# Replacements in a minibinder against decarboxylase CPUR_05434

The target is decarboxylase CPUR_05434 from leotiomyceta.

Target sequence: MKMGMAKHSPRNKEYLCLTICGYRKEGMSEEAYRNHMVNVSAPMTKDLMVKYGIRRWTQIHNQNATRALMAELFDPQMCRLADFDCFSQVVFDNIEDYKRMKQDPWYKKHLMHDHEMFADTKRSMMTIGWIKEFVVDGKAV

Starting minibinder sequence: SEEMKIHGNLLAAFTMIFDELQDKDFMKSLKALNPKDQKKVKKAKHMELMKSIDPDFTGKFSEDLKELRDFLLDNAVKYVMEKPN

Backbone model:
């Protein structure tokens, strides 16, 4: 019997991306919204995400200053502009890792209701899809 | 519940602290302090804000909320120490 040859089959796994398309809570300025998410919510959450194997977590904050830049990119074939305040994107291998993170005692004690501080949950939306990367840090991949 | 109210106020008070950190004069005064003294200053400010948000606040946190408050205090010190001059 031959010793088993280790067959390396390096197949890159496809990763999921959960996207939360957020609207800020009524009466909240865009600066307070961003400040809470970046400086209060994210510090409470990011180490827990690492613990559960989250590969990437990013936020896109669509503030008046950046919305104004869309006038420089006008495209008559696609001229409708979304008005979400933030896109929060979490990248992971499988949905079970994300679900296990939400069962963690730290999440239950401190994170479960944090969104009530900043989000208009009646208007906010979620989607989940496959992420593909083609250029990373200025390099084609 | 009362615990959820205190939790929300705790977070709101930290948001106010980070708004204050956008003030260059205040940031400069904090950068002049060692991390222990910065934490002491921020802890006193946080308590002041908690009482401003809720005048009936007793000043007492559950063990869970002390854990969270201390975590966020350390984060605020780290934020100041990591900010370029």

All structures and binding outcomes described here are computed predictions, not measurements.

## p.Leu68Arg

The starting design is the first reference. Its Leu68, on helix 4, rests against the target's Met44 and His110. The affinity prediction for p.Leu68Arg points sharply down.

The mutant has no reliably modelled position on the target and is set aside. Arginine probably brings a charge into a partly buried site, where little compensates for the water it must shed.

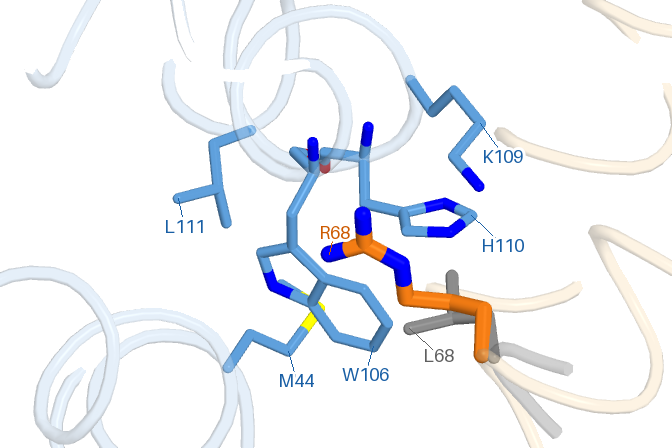
Close-up of p.Leu68Arg overlaid on the reference pose, with the old side chain gray, the new one orange, and target residues Met44, Trp106, Lys109, His110 and Leu111 blue. Only one of the repeated predictions is pictured each time, with dashes for its possible hydrogen bonds; only those that persist from model to model count as bonds in the text.

## p.Asp19Met

Asp19, on binder helix 1, hydrogen-bonds to the target's Asn35. If p.Asp19Met is made, binding is predicted to be better.

Methionine lies against target Glu31, Ala32 and Asn35, while binder Thr15 loses a backbone hydrogen bond with that asparagine. The gain could come from the added packing or simply from removing aspartate, a poor helix former. This mutant becomes the reference.

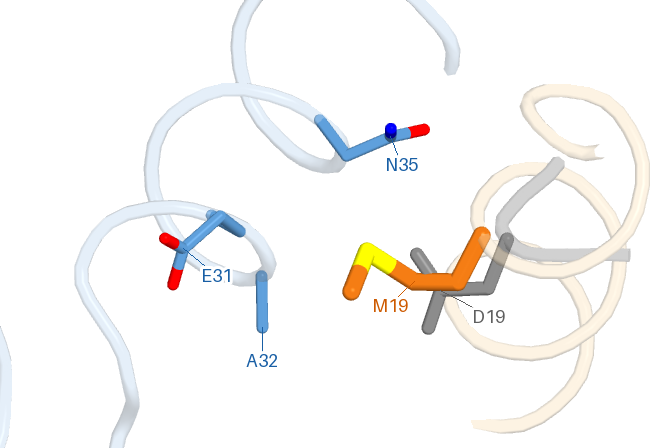
The p.Asp19Met replacement beside target Glu31, Ala32 and Asn35.

## p.Asn75Glu

Asn75, on binder helix 4, leans on the target's Pro43. With p.Asn75Glu, the binder is expected to grip the target about as well as before.

Glutamate keeps the proline contact, and binder Phe18 picks up one with target Val40. The site seems to tolerate a longer polar side chain, but the reference keeps asparagine.

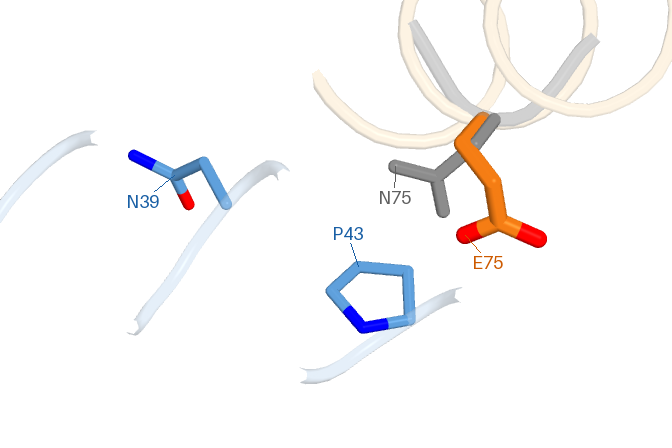
The p.Asn75Glu replacement beside target Asn39 and Pro43.

## p.Thr15Met

Thr15, on binder helix 1, both touches and hydrogen-bonds to the target's His36. For p.Thr15Met, predicted affinity is down.

Methionine contacts target Met28 and His36, and the backbone hydrogen bond with target Asn35 returns, but the bond to the histidine is gone. Threonine's hydroxyl appears to be worth more than the extra reach, and Thr15 stays.

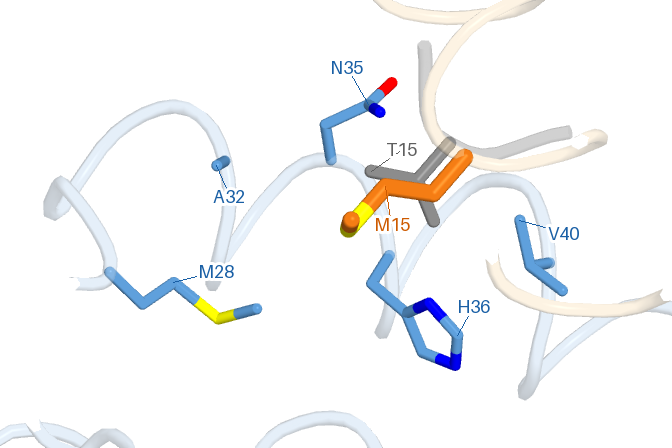
The p.Thr15Met replacement among target Met28, Ala32, Asn35, His36 and Val40.

## p.Leu68Tyr

This mutant puts an aromatic ring where binder Leu68 meets the target's Met44 and His110. If p.Leu68Tyr is made, binding is expected to be far poorer.

No dependable complex emerges, so leucine is retained. Tyrosine is uncharged, which suggests that charge is not the only hazard here: its rigid ring and hydroxyl may not fit the space leucine fills.

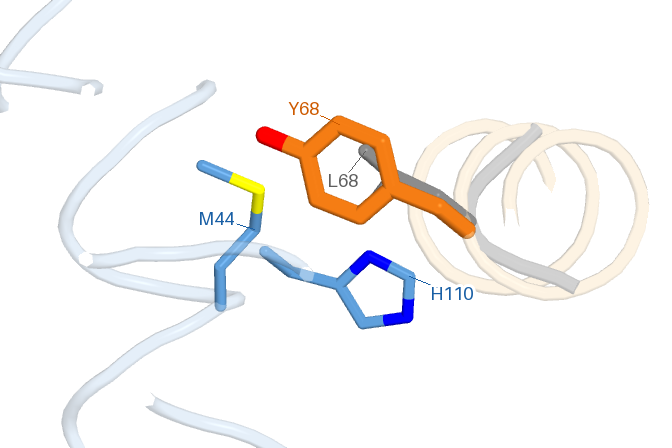
The p.Leu68Tyr mutant overlaid on the reference pose, with target Met44 and His110.

## p.Phe71His

Phe71, on binder helix 4, nestles against the target's Pro43, Met44 and Trp106. With p.Phe71His, the binder's predicted grip is much weaker.

Histidine keeps the tryptophan contact and hydrogen-bonds to the proline's backbone, but no longer packs against the proline or methionine. Binder Thr15 also trades its packing against target His36 for a backbone hydrogen bond with target Asn35. New hydrogen bonds apparently cannot make up for poorer coverage of this greasy patch, and Phe71 remains.

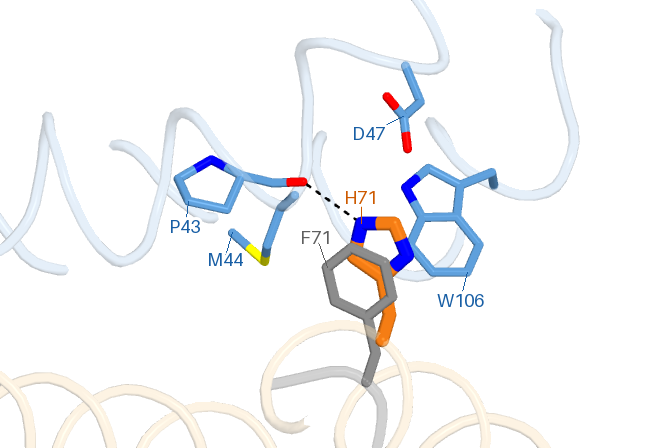
The p.Phe71His replacement among target Pro43, Met44, Asp47 and Trp106.

## p.His7Tyr

His7, on binder helix 1, touches the target's His110 and hydrogen-bonds to its backbone. The affinity prediction for p.His7Tyr points up.

Tyrosine hydrogen-bonds to the backbone of target His110 and Asp114, and lies against both, as well as target His113 and Met117. Binder Leu11 also gains contact with target His36. The larger ring probably helps by covering more surface while still offering a polar group. The new reference carries p.His7Tyr + p.Asp19Met.

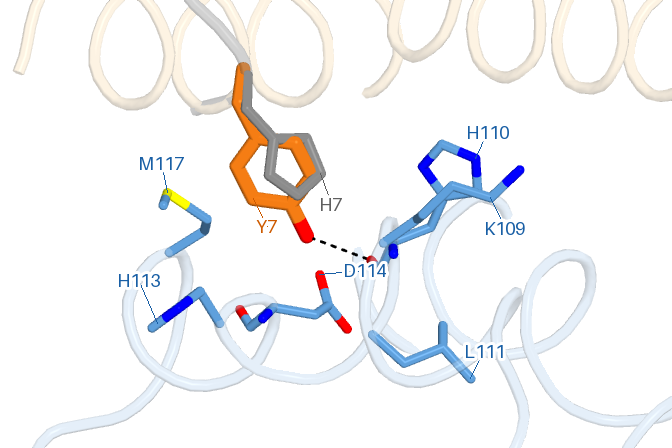
The p.His7Tyr replacement among target Lys109, His110, Leu111, His113, Asp114 and Met117.

## p.Met19Glu

The binder's Met19 sits against the target's Glu31, Ala32 and Asn35. If p.Met19Glu is made, predicted binding is comparable.

Glutamate only grazes target Asn35. Meanwhile, binder Leu11 gains contact with target Val40, and binder Thr15 gains packing and a backbone hydrogen bond with target Asn35. These may offset the loss, or methionine's packing may matter little: both methionine and glutamate suit a helix better than aspartate does. The reference keeps Met19.

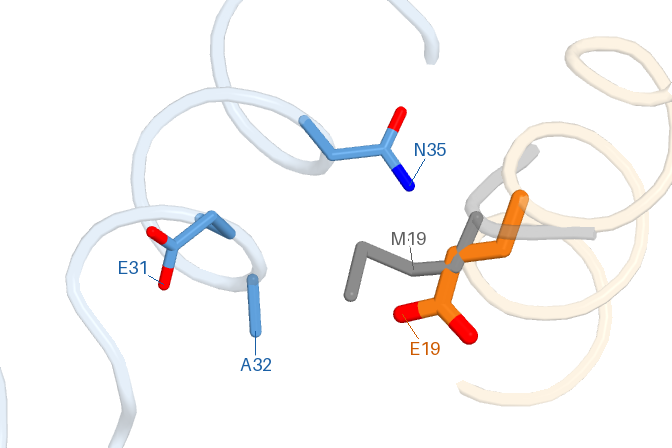
The p.Met19Glu replacement beside target Glu31, Ala32 and Asn35.

## p.Leu68His

Binder Leu68, still against the target's Met44 and His110, now gives way to a ring smaller than tyrosine's. For p.Leu68His, computed affinity falls steeply.

The binder cannot be placed with confidence, and the replacement is dropped. Arginine, tyrosine and histidine all add polar atoms and abandon leucine's branched shape, so either change could explain their shared outcome.

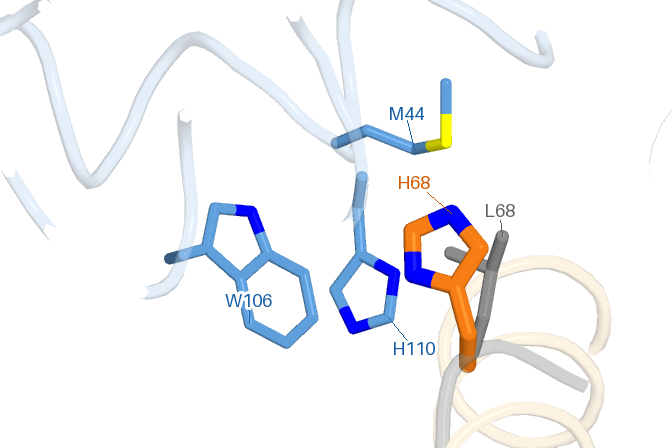
The p.Leu68His mutant overlaid on the reference pose, with target Met44, Trp106 and His110.

## p.Tyr7Gln

Binder Tyr7 spans the target's His110, His113, Asp114 and Met117, with hydrogen bonds to the backbone there. The affinity prediction for p.Tyr7Gln points down.

Glutamine preserves only the bond to the backbone of target His110, and binder Leu11 loses contact with target His36. That hydrogen bond alone seems unable to match what tyrosine provides, so Tyr7 stays.

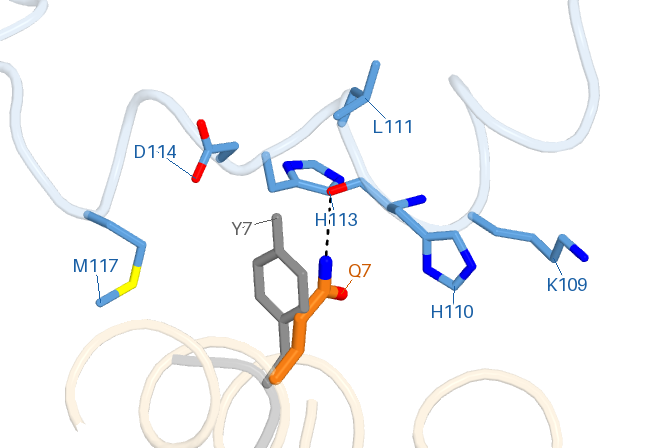
The p.Tyr7Gln replacement among target Lys109, His110, Leu111, His113, Asp114 and Met117.

## p.Tyr7Glu

Here an acid takes the place of the binder's Tyr7 ring, which covers target His110, His113, Asp114 and Met117. If p.Tyr7Glu is made, binding is predicted to be much poorer.

The mutant yields no trustworthy arrangement and is discarded. Unlike histidine, tyrosine or glutamine, charged glutamate cannot donate a side-chain hydrogen bond to a backbone carbonyl. It may also repel the target's Asp114.

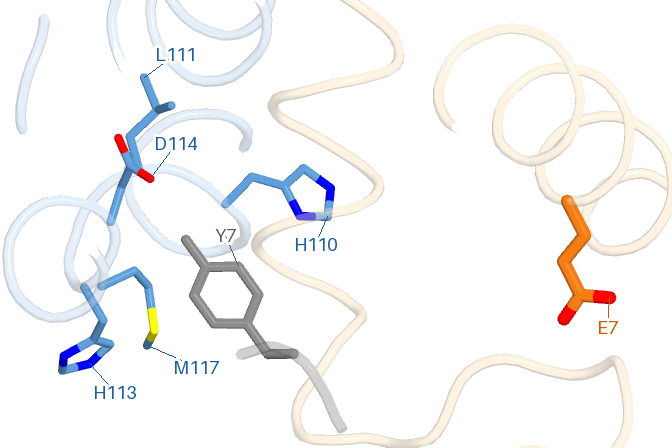
The p.Tyr7Glu mutant overlaid on the reference pose, with target His110, Leu111, His113, Asp114 and Met117.

## p.Asn75Leu

In the current reference, binder Asn75 touches target Pro43 and also hydrogen-bonds to the backbone of target Asn39. With p.Asn75Leu, the binder is expected to hold the target far less well.

The modelled complex is too uncertain to read contacts from. Leucine is close to asparagine in size, so lost polarity is a plausible cause, consistent with the earlier tolerance of glutamate. Asn75 is kept.

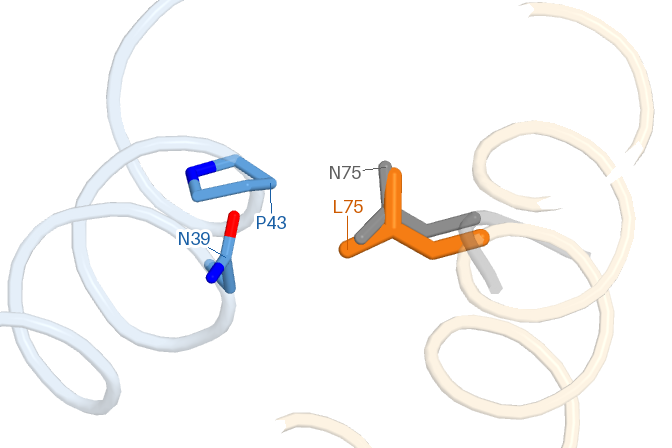
The p.Asn75Leu replacement beside target Asn39 and Pro43.

## p.Glu67Gln

Glu67, on binder helix 4, rests on target Trp106, forms a salt bridge with target Lys109 and hydrogen-bonds to target His110. For p.Glu67Gln, predicted affinity is down by a wide margin.

No convincing binding mode appears, and the reference stands. Glutamine nearly preserves glutamate's shape while removing its charge, which implicates the salt bridge.

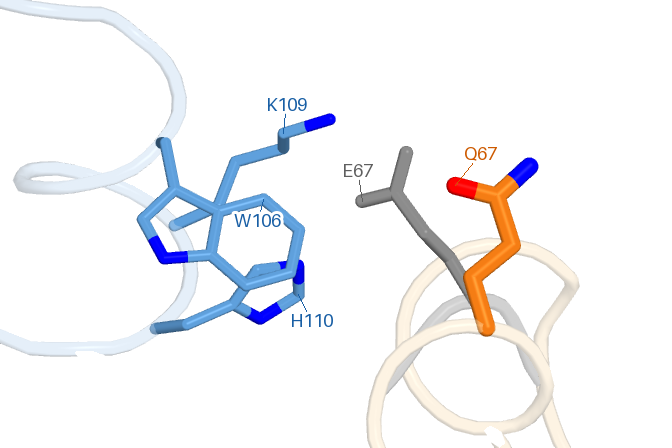
The p.Glu67Gln mutant overlaid on the reference pose, with target Trp106, Lys109 and His110.

## p.Glu67Trp

A large aromatic side chain now replaces binder Glu67 at its meeting point with target Trp106, Lys109 and His110. If p.Glu67Trp is made, binding is expected to be far poorer.

The binder's placement is unresolved, and glutamate stays. Tryptophan can in principle stack with rings or lie against a lysine, but here its bulk and lack of charge probably outweigh any such benefit.

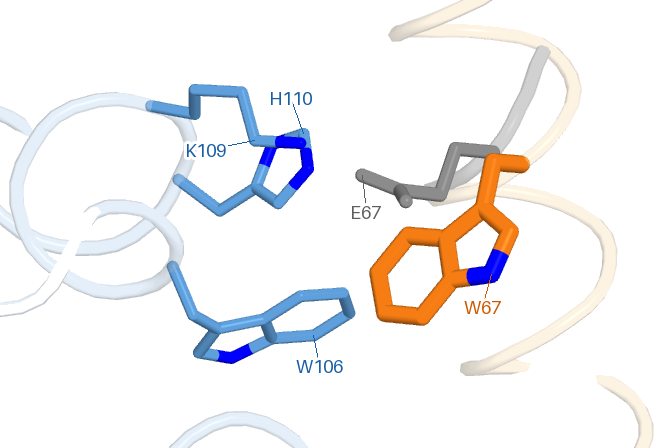
The p.Glu67Trp mutant overlaid on the reference pose, with target Trp106, Lys109 and His110.

## p.Asn75Phe

This mutant exchanges binder Asn75, which touches target Pro43 and bonds to the backbone of target Asn39, for phenylalanine. With p.Asn75Phe, the predicted grip is much weaker.

The ring lies against both target residues, but the hydrogen bond disappears. As with leucine, nonpolar surface seems a poor substitute for a polar group here, even when contact is maintained. The reference is unchanged.

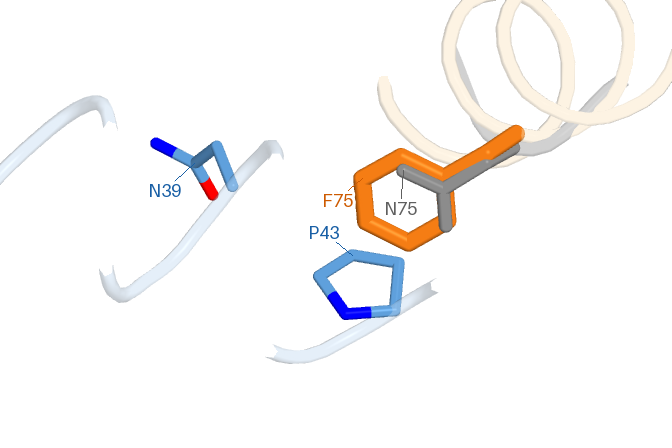
The p.Asn75Phe replacement beside target Asn39 and Pro43.

## p.Gln22Thr

Gln22, on binder helix 1, only brushes the target's Asn35 and Asn39. The affinity prediction for p.Gln22Thr points sharply down.

There is no reliable bound structure, and glutamine's light contacts do not explain so large a loss. Threonine branches close to the backbone and might disturb the helix, though that is conjecture. Gln22 remains.

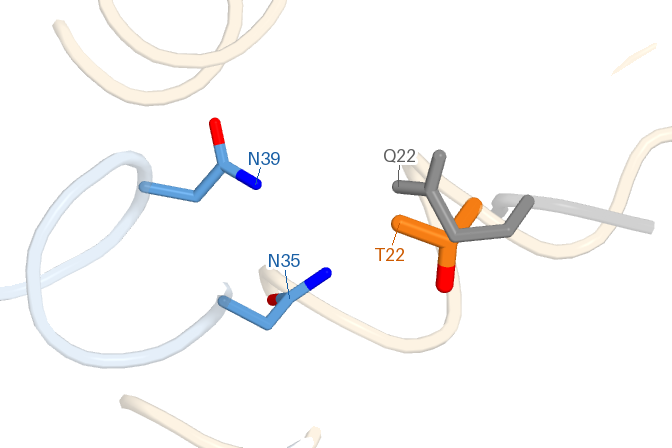
The p.Gln22Thr mutant overlaid on the reference pose, with target Asn35 and Asn39.

## p.Glu67Asp

Binder Glu67 reaches target Trp106, Lys109 and His110, and aspartate offers the same charge on a side chain one carbon shorter. If p.Glu67Asp is made, predicted binding is far poorer.

The complex is not confidently modelled, so Glu67 is retained. Taken with glutamine and tryptophan, this suggests that the site needs both a negative charge and the length to position it.

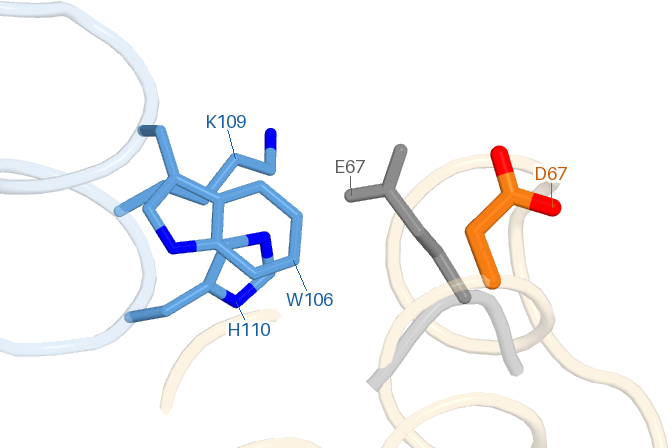
The p.Glu67Asp replacement beside target Trp106, Lys109 and His110.

## p.Lys42Leu

Lys42, on binder helix 3, has no consistent contact with the target. With p.Lys42Leu, the binder is predicted to grip the target better.

Leucine makes no lasting contact either, so the interface offers no explanation. It may help stabilize the binder's own fold. This mutant becomes the reference.

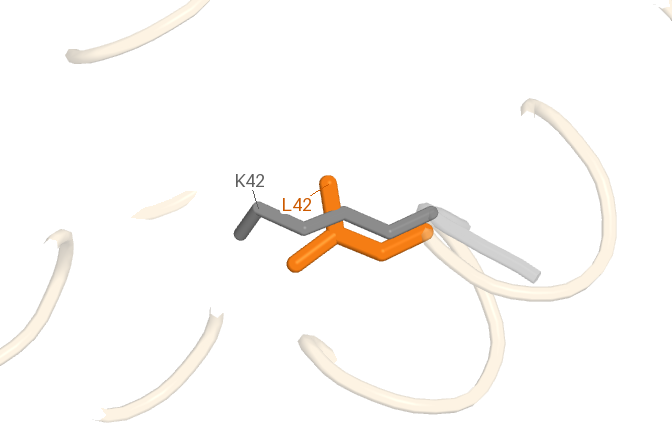
The p.Lys42Leu replacement, with no target residue near enough to be drawn.

## p.Tyr79Phe

Tyr79, on binder helix 4, makes only glancing contact with the target's Asn39. For p.Tyr79Phe, predicted affinity is essentially flat.

Phenylalanine skims the same residue, suggesting that the hydroxyl contributes little. The reference keeps tyrosine.

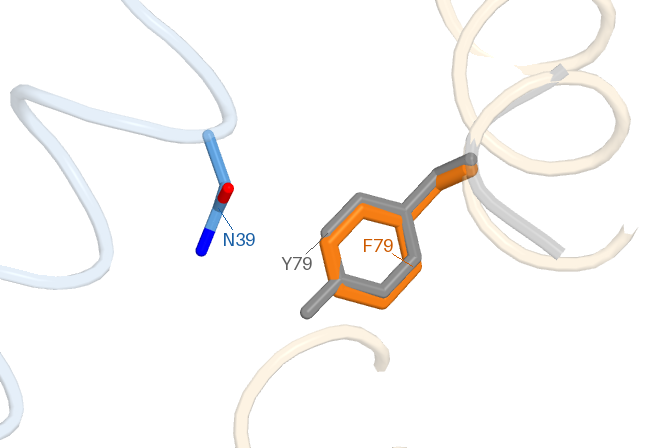
The p.Tyr79Phe replacement beside target Asn39.

## The design with p.His7Tyr + p.Asp19Met + p.Lys42Leu

The best design overall carries p.His7Tyr + p.Asp19Met + p.Lys42Leu. It is predicted to bind far better than the starting design, through a confidently modelled interface on binder helices 1 and 4.

Final sequence: SEEMKIYGNLLAAFTMIFMELQDKDFMKSLKALNPKDQKKVLKAKHMELMKSIDPDFTGKFSEDLKELRDFLLDNAVKYVMEKPN

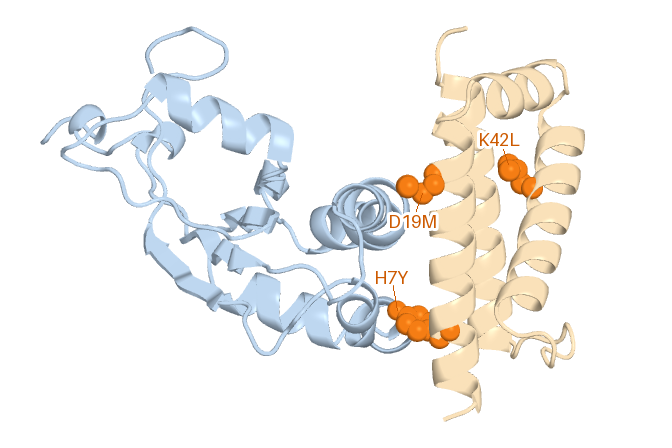
The whole final complex, with the target pale blue, the binder pale orange, and the side chains of p.His7Tyr + p.Asp19Met + p.Lys42Leu as orange spheres.

## What this target wants from a binder

On binder helix 4, the predictions favor nonpolar Leu68 and Phe71 over the patch around target Met44, flanked by polar side chains. Position 67 calls for glutamate, which reaches target Lys109 and His110. Position 75 suits asparagine, with glutamate tolerated in an earlier reference.

On binder helix 1, they favor tyrosine at position 7, combining broad packing with hydrogen bonds to the target's backbone, and threonine at position 15, bonded to target His36. Position 19 accepts methionine or glutamate. Binder Gln22 and, away from the interface, Leu42 are preferred for reasons the contacts leave open. Binder Met4, Leu11, Phe18, Asp64 and Leu72 also touch the target, but their preferences are untested.

The predictions argue against charged or polar ring side chains at binder position 68, histidine at 71, and leucine or phenylalanine at 75. They also disfavor shortening or neutralizing Glu67, placing methionine at 15 or threonine at 22, and giving up the ring at position 7, especially for an acid.